Interviewer: What is the target here?

Designer: An NTF2-fold immunity protein from the bacterium Collimonas, possibly just one domain of it. Immunity proteins generally protect bacteria against toxins. The binder is a minibinder of 94 residues.

Interviewer: What are the two starting sequences?

Designer: Both are given here, and residues are numbered along each chain.

Target sequence: MPKNIEPSQTSREVAQLFFDEMAEWERWSSAADRLNDTVNQQRLAKVKEIFKKYLSKQALARHQSRYDFLDFGEPPEFQLEILRIEEDMPDKHWVYVPAGLIGGEGRYYLVLENGEWRIKYKEIDIANKGKWKKWLDL

Starting binder sequence: SKKERRKRKKRQFWQYLGLAKQYLRAAKKYGLDELKLKIIDFRTLDIDDDDDDDDDDDDDDGSSAKARKYDSAYEEFRRLAAEAERLIAEAEAQ

Predicted structure:
């Protein structure tokens, strides 16, 4: 008697969309005039919309006071290739990525919230020793 | 107020995380592996969640555990930043 409402997108698809939108935000931000107040307000509004779209309720609350301190890389640091997906529970998935600046691997924890996959937090495994530590931002 | 002070500490902590990421980029650029690991340790500190309600049922010498964690993180960041600035300046000189 199954009666789950299937999410409209897989955890892999949601994570990839988040990375793509964040990377595009980074490219836009890198090309924009950082001394222009209107541009800076647009940059913040764009990333707030991305976070609202993809983060879990808990993650959104955790990050709501950090928008002034978000930076962006060139090349984009969110230009990430998903390495694999691991199901922790039917409604909780790990999405593995390269760790970028750190070396090794990172993994994002995605949870189903109201029928859609949402990003909750990130961990890193610096030396590929299987000792995952919580990374305080995304 | 106490709530405003807590918000200021949390906002300040996020500022330190951003500055630490800049040091991480420099450490990678100059091959400063020991500094890189120290910065990663700082950025993985277990100062988690935005439940900033402090429990003050402790005795008088126990300010809230979370407020102490922010103060400890600030002291750690000051030591880390001083070391990072010195090592990066040395690397940039040669």
């Amino acid at each position: 008697m199954p009666k789950n409402i299937e999410p409209s997108q897989t955890s892999r698809e949601v994570a990839q969309l988040f990375f793509d939108e964040m990377a595009e935000w980074e490219r836009w931000s890198s090309a924009a005039d950082r001394l222009n107040d209107t541009v800076n307000q647009q940059r913040l509004a764009k990333v707030k919309e991305i976070f609202k779209k993809y983060l879990s309720k808990q993650a959104l609350a955790r990050h709501q006071s950090r928008y002034d301190f978000l930076d962006f890389g060139e090349p984009p640091e969110f230009q990430l290739e998903i390495l694999r997906i691991e199901e922790d529970m039917p409604d909780k998935h790990w999405v593995y990525v390269p760790a970028g600046l750190i070396g090794g691997e990172g993994r994002y924890y995605l949870v189903l919230e109201n029928g859609e996959w949402r990003i909750k937090y990130k961990e890193i495994d610096i030396a590929n020793k299987g000792k995952w530590k919580k990374w305080l931002d995304l | 107020s106490k709530k405003e002070r807590r918000k200021r500490k949390k906002r300040q902590f996020w500022q330190y995380l951003g500055l630490a990421k800049q040091y991480l980029r420099a450490a990678k650029k100059y091959g400063l592996d020991e500094l890189k690991l120290k910065i990663i340790d700082f950025r993985t500190l277990d100062i988690d969640d935005d439940d900033d309600d402090d429990d003050d049922d402790d005795d008088d010498d126990g300010s809230s555990a979370k407020a102490r964690k922010y103060d400890s993180a600030y002291e750690e960041f000051r030591r880390l930043a001083a070391e990072a600035e010195r090592l990066i300046a040395e690397a940039e000189a040669q």

Interviewer: Which part of the target does the binder sit on?

Designer: A patch built from several segments. One helix offers H63, with R62 beside it, and the loop after it brings R66, D68, F69 and D71. Further along come E77, L101 and I102, then I124 and I126, and finally the tail: K133, K134, W135, L136 and D137. So it is a mixed surface, with greasy and aromatic patches among charges of both signs.

Interviewer: And how does the starting binder meet it?

Designer: Mostly with two helices. On helix 1, W14 covers H63, R66, F69, L136 and D137, while K21 and R25 pair with the acids D71 and E77. On helix 2, I40, R43 and T44 face I102, I124, I126 and W135. An acidic loop follows, near R62.

Interviewer: How are the effects judged?

Designer: Nothing is measured in a lab. The structures are computed, and each effect is called from a prediction model's own score for the interface. Whether any of these designs really binds is unknown.

Interviewer: Start with helix 1 of the binder. What does R11→Y do?

Designer: Predicted binding is essentially unchanged, so the working design stays as it is. R11 forms a salt bridge with the target's D68 and packs against F69. Y11 swaps the salt bridge for a hydrogen bond to D68 and still covers F69. Probably the polar, aromatic side chain makes up for the lost charge.

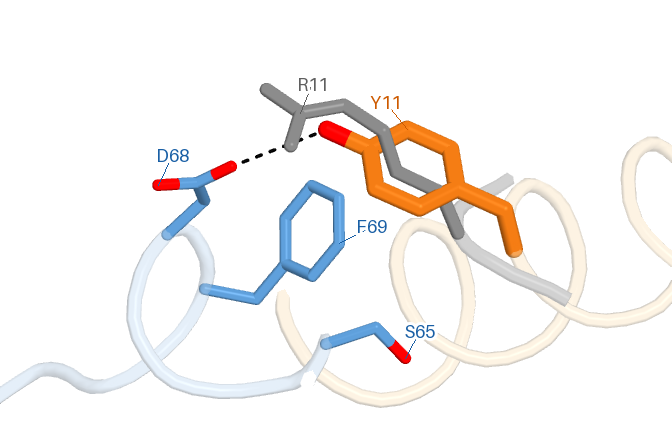
R11→Y on the binder, near S65, D68 and F69 of the target; the old side chain is gray, the new one orange and the target blue. Here and below, any dashes link polar atoms that lie close in one sampled model; the text follows the consensus of the predictions, so the two can differ.

Interviewer: Next, L24→Y, further along the same helix?

Designer: This variant is less likely to bind, by the model, and is dropped. L24 rests on the target's L101. With Y24 the model no longer places the binder with confidence, so there are no new contacts to read. A bulkier, more polar side chain may suit this greasy spot poorly.

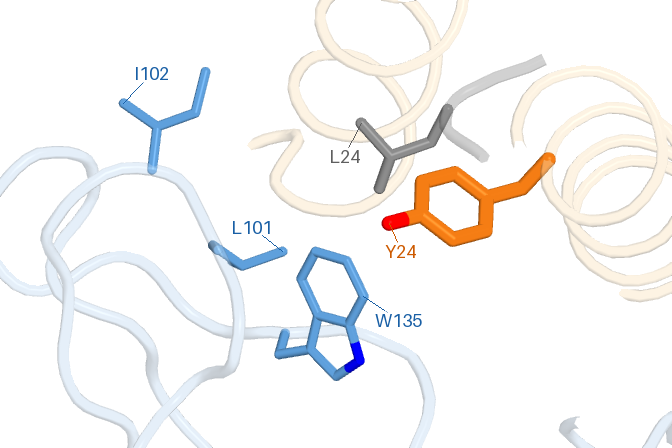
L24→Y on the binder, with L101, I102 and W135 of the target.

Interviewer: What about its neighbor, R25→F?

Designer: Predicted affinity is lower, and the substitution is not kept. R25 makes salt bridges with D71 and E77 on the target and also packs on L101. F25 cannot pair with either acid, which is a likely reason for the drop, though here too the predicted pose is not trustworthy.

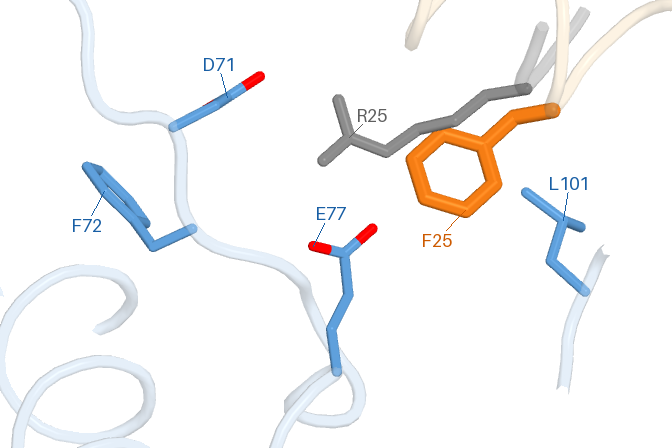
R25→F on the binder, with D71, F72, E77 and L101 of the target.

Interviewer: Now a double variant, K21→N with K36→L?

Designer: The two together leave the prediction about where it was, and the working design stands. K21 gives up its salt bridges with D71 and E77, and N21 hydrogen-bonds to D137 instead. On helix 2, K36 hardly meets the target, whereas L36 packs on I102, as does its neighbor L37. Greasy contact may offset lost charge pairing, but the two effects can't be separated.

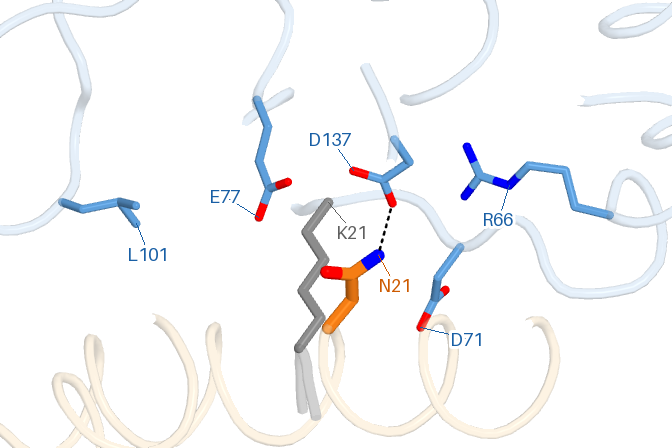
K21→N on the binder, with R66, D71, E77, L101 and D137 of the target.

Interviewer: Back to position 24, this time with L24→W?

Designer: No real change in predicted binding, and the working design is kept. W24 loses the packing on L101 and only grazes E77. Around it, the side chains of K21 and R25 now hydrogen-bond to the target's backbone at D71 and F72, while R25 drops its salt bridge with E77 and D41 drops its own with K133. The contacts don't explain why W is tolerated here when Y is not.

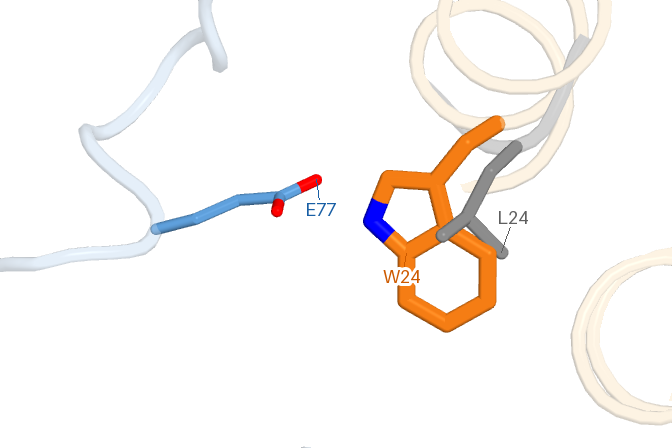
L24→W on the binder, with E77 of the target; the old binder is laid onto the new pose.

Interviewer: Then W14→R, paired with F42→I?

Designer: The modelled interface deteriorates badly, and the pair is rejected. W14 is the broad aromatic side chain lying across H63, R66, F69, L136 and D137, while F42 only brushes L136. The new pose can't be trusted. Losing that aromatic surface, and putting a positive charge near R66, is a plausible cause, but F42 changes too, so the blame isn't isolated.

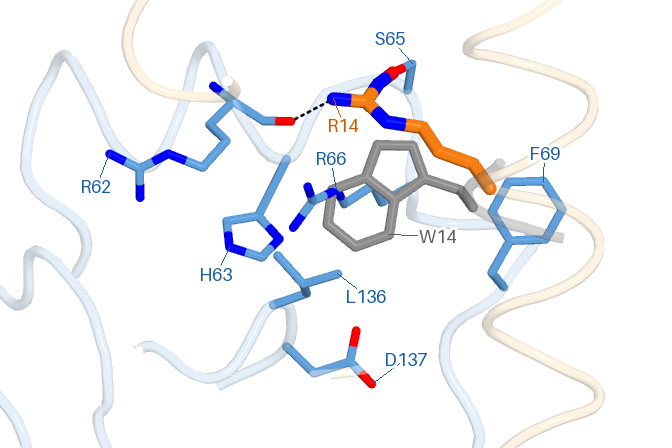
W14→R on the binder, with R62, H63, S65, R66, F69, L136 and D137 of the target.

Interviewer: Does Q15→I, right beside it, matter?

Designer: Hardly, by the model: predicted affinity holds level, and the substitution isn't adopted. Q15 packs on the target's F69, and so does I15. R25 also picks up packing on D71. It seems that either side chain can cover part of the F69 ring.

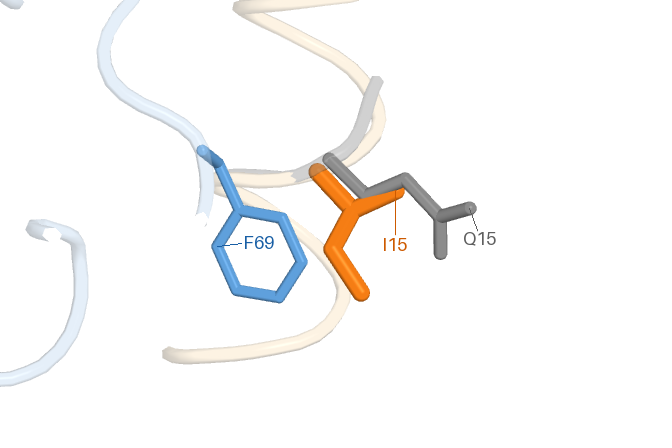
Q15→I on the binder, with F69 of the target.

Interviewer: And L37→N, over on helix 2?

Designer: The variant comes out level with the working design, which stays. L37 only grazes I126, and N37 has no steady contact with the target. With so little contact to lose, a neutral result is unsurprising.

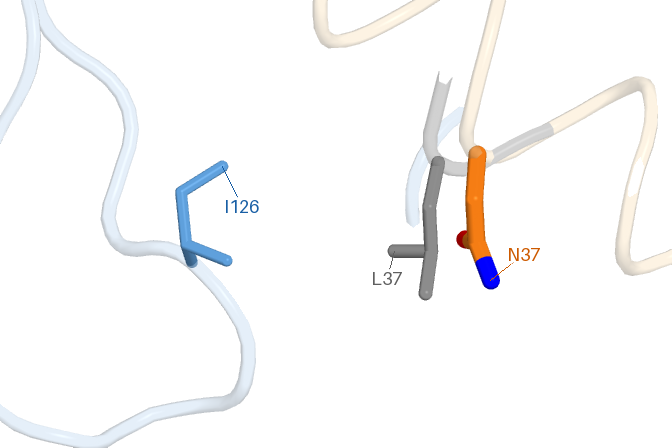
L37→N on the binder, with I126 of the target.

Interviewer: What happens with R43→M, on the same helix?

Designer: Predicted binding is much stronger, and M43 is carried forward. R43 packs on the target's W135 and forms a salt bridge with D137. M43 keeps the packing on W135, gives up that salt bridge, and shares a backbone-to-backbone hydrogen bond with L136. K21 now pairs with D137, and the side chain of K36 bonds to the backbone of L101, though D41 loses K133. An uncharged, greasy side chain probably suits W135 better than a charged one.

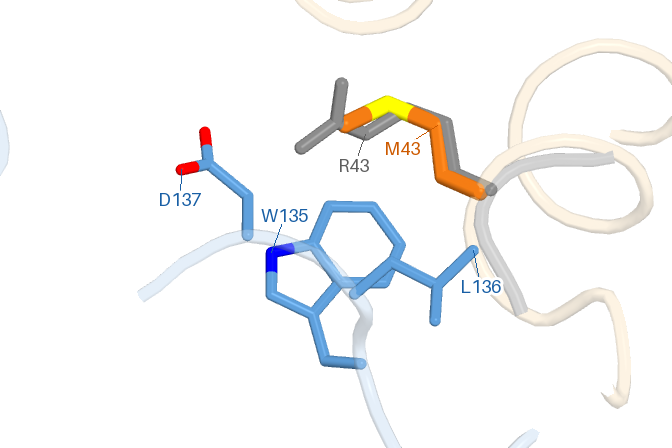
R43→M on the binder, with W135, L136 and D137 of the target.

Interviewer: With M43 in place, what does D48→E do in the acidic loop?

Designer: Nothing noticeable to the prediction, so the design with M43 remains the working one. Neither D48 nor E48 holds a steady contact with the target, and the negative charge is the same. The side chain is merely a little longer.

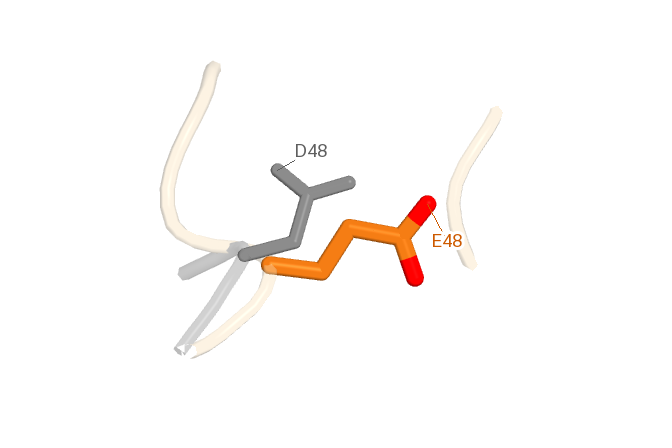
D48→E on the binder; no target residue is close enough to be drawn.

Interviewer: Another pair: K28→H on helix 1 and A67→I on helix 3?

Designer: Together they make the design more likely to bind, by the model, and both are carried forward with M43. K28 packs on L101 of the target, and H28 does the same. Position 67 has no steady target contact before or after. Two hydrogen bonds disappear, from Q22 to D71 and from K36 to the backbone of I102, so the listed contacts don't explain the gain. Nor can it be credited to either substitution alone.

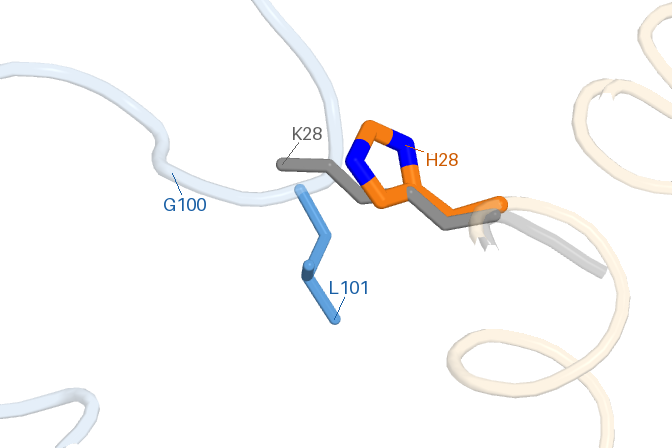
K28→H on the binder, with G100 and L101 of the target.

Interviewer: R11→Y returns on this new background, joined by D49→N. How does that fare?

Designer: Predicted affinity stays put, and so does the working design. Y11 again trades the salt bridge with D68 for a hydrogen bond, and packs on both D68 and F69. N49 loses the charge that paired D49 with K134, but packs on R62. W14 no longer reaches L136. These small gains and losses seem to cancel.

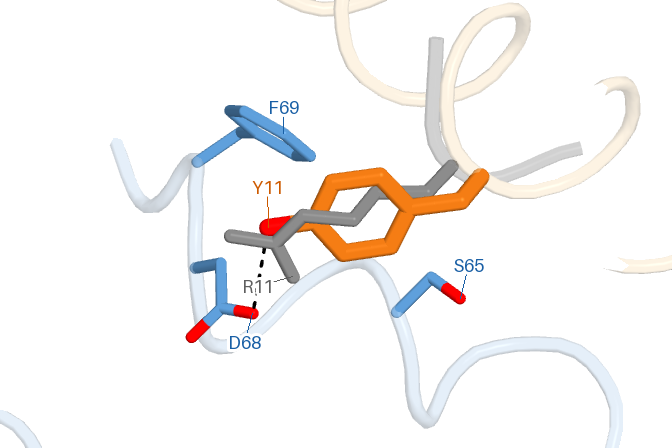
R11→Y on the binder, made together with D49→N, with S65, D68 and F69 of the target.

Interviewer: And R11→Y by itself on this background?

Designer: Again level, and not adopted. The contacts at position 11 are those just described, and W14 again lets go of L136. So the exchange appears neutral with or without the earlier substitutions, which fits a side chain that keeps both its polar contact and its ring packing.

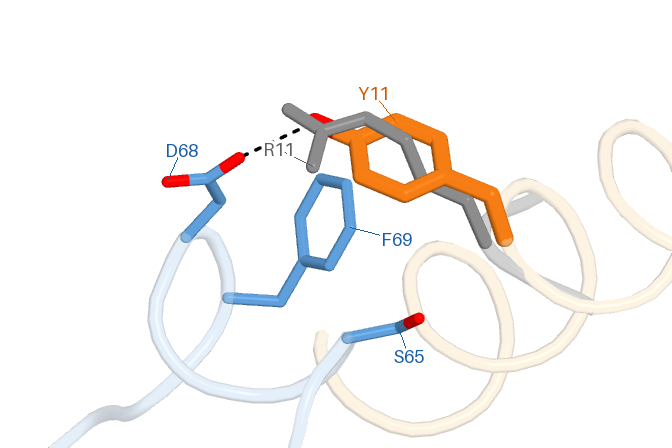
R11→Y alone on the binder, with S65, D68 and F69 of the target.

Interviewer: What if R11→Y comes with L37→M?

Designer: The model sees no meaningful difference, and the working design is unchanged. Y11 bonds to D68 and packs on F69 as before. Neither L37 nor M37 touches the target steadily, so little is expected from that swap. Q22 regains a hydrogen bond to D71, without visible benefit.

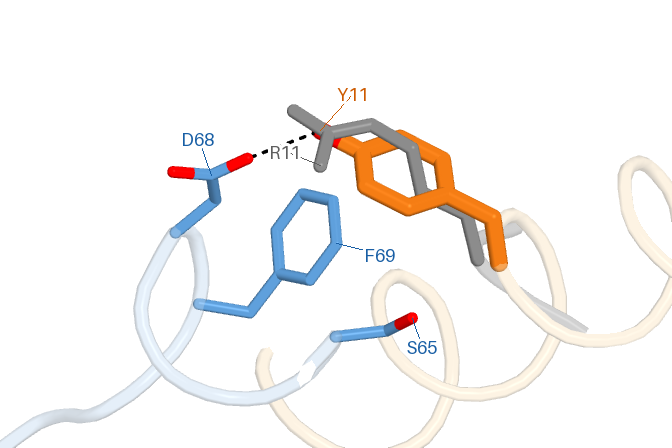
R11→Y on the binder, made together with L37→M, with S65, D68 and F69 of the target.

Interviewer: Position 15 again, now with a charge: Q15→E?

Designer: Predicted binding is about equal, and Q15 stays. E15 still packs on F69, and Q22 gains a hydrogen bond to D71. Polar, greasy or acidic, the side chain at 15 keeps touching that ring, which may be why the prediction barely responds.

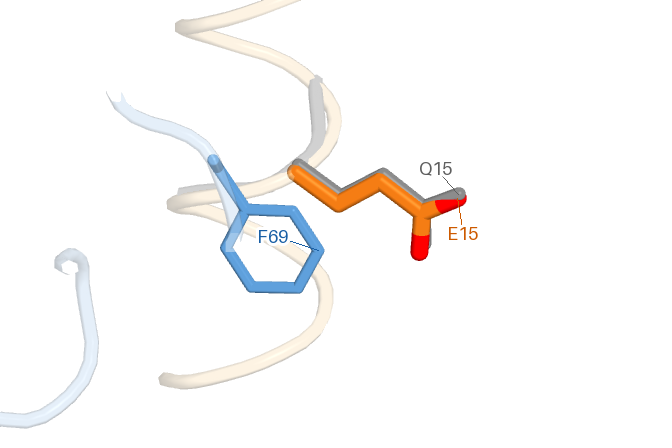
Q15→E on the binder, with F69 of the target.

Interviewer: Does D48→E read differently on the current background?

Designer: No, the prediction is flat once more, and D48 is retained. D48 just grazes R62 of the target, and E48 has no steady contact. The charge is preserved, and there is little contact to lose.

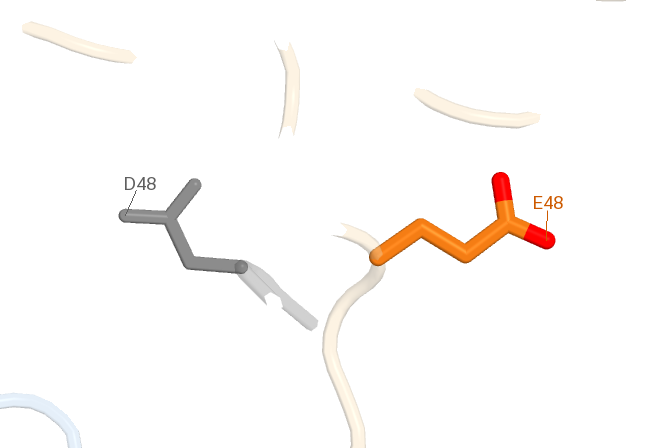
D48→E on the binder, with the old binder laid onto the new pose; no target residue is close enough to be drawn.

Interviewer: And R11→Y together with Q15→E?

Designer: The pair leaves the modelled interface neither improved nor harmed, and it isn't kept. Y11 hydrogen-bonds to D68, and both new side chains pack on F69. W14 loses L136. As each substitution is neutral alone on this background, a neutral pair is consistent.

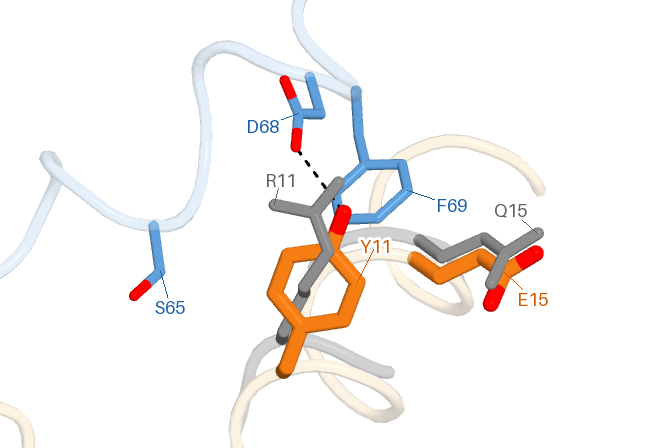
R11→Y and Q15→E on the binder, with S65, D68 and F69 of the target.

Interviewer: R11→Y with D48→E?

Designer: Predicted affinity is much the same, and the working design holds. Y11 behaves as before, and E48 now packs on L136. Against that, W14 leaves L136 and D49 loses its salt bridge with K134. The gain and the losses appear to balance.

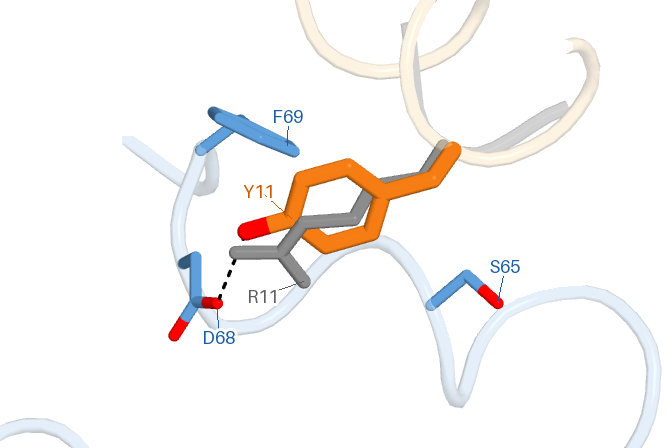
R11→Y on the binder, made together with D48→E, with S65, D68 and F69 of the target.

Interviewer: Last, Q15→E with I40→L?

Designer: This variant has weaker predicted binding, and is set aside. E15 still packs on F69, and since Q15→E alone is neutral on this same background, I40→L is the likelier cause. Yet L40 touches more of the target, I102, I126 and W135, where I40 touches only I102. Elsewhere L24 loses W135, R25 loses L101 and D49 loses K134. That may outweigh the gain, but the contacts don't settle it.

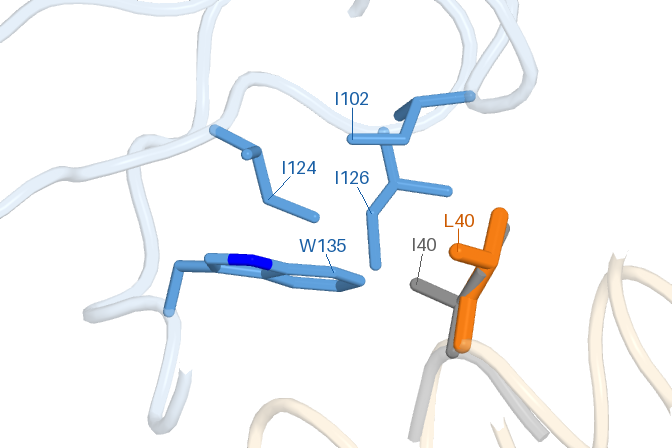
I40→L on the binder, made together with Q15→E, with I102, I124, I126 and W135 of the target.

Interviewer: So which design ends up best?

Designer: The one carrying R43→M, K28→H and A67→I. By the model it is far more likely to bind than the starting design, and its predicted pose is confident.

Final binder sequence: SKKERRKRKKRQFWQYLGLAKQYLRAAHKYGLDELKLKIIDFMTLDIDDDDDDDDDDDDDDGSSAKIRKYDSAYEEFRRLAAEAERLIAEAEAQ

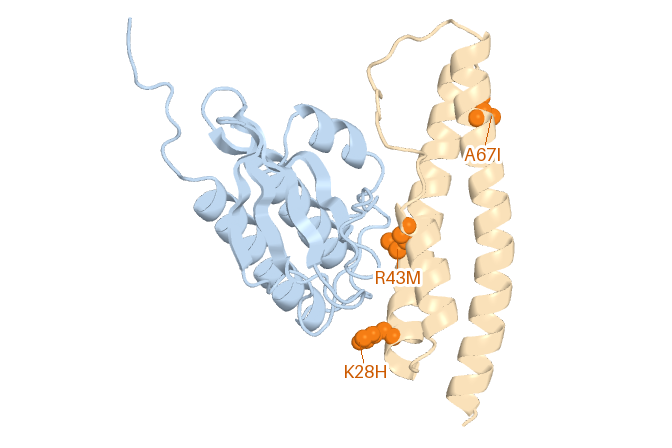
The whole final complex, with the target pale blue, the binder pale orange, and the side chains at positions 28, 43 and 67 as orange spheres.

Interviewer: What does this target want from a binder?

Designer: The predictions favor a greasy, uncharged side chain at position 43, against W135; that is the clearest single gain. They favor keeping R25, whose positive charge faces D71 and E77, and avoiding F there. At 14, a broad aromatic side chain looks valuable across H63, R66 and L136, though its only test also changes F42. At 24, L is the safe choice: Y is worse and W merely level. At 40, I looks preferable to L, on the evidence of one paired variant.

Interviewer: And where is there freedom?

Designer: Position 11 accepts R or Y, each with a polar contact to D68 and packing on F69. Position 15 accepts Q, I or E against that same ring. K21 pairs with acids, but N is tolerated when L comes in at 36, so its charge may not be essential. Positions 37 and 48 matter little, and D49→N is tolerated beside Y11. H28 and I67 are worth keeping together, since their separate contributions are unknown. More contacts alone don't guarantee a better prediction, as L40 shows.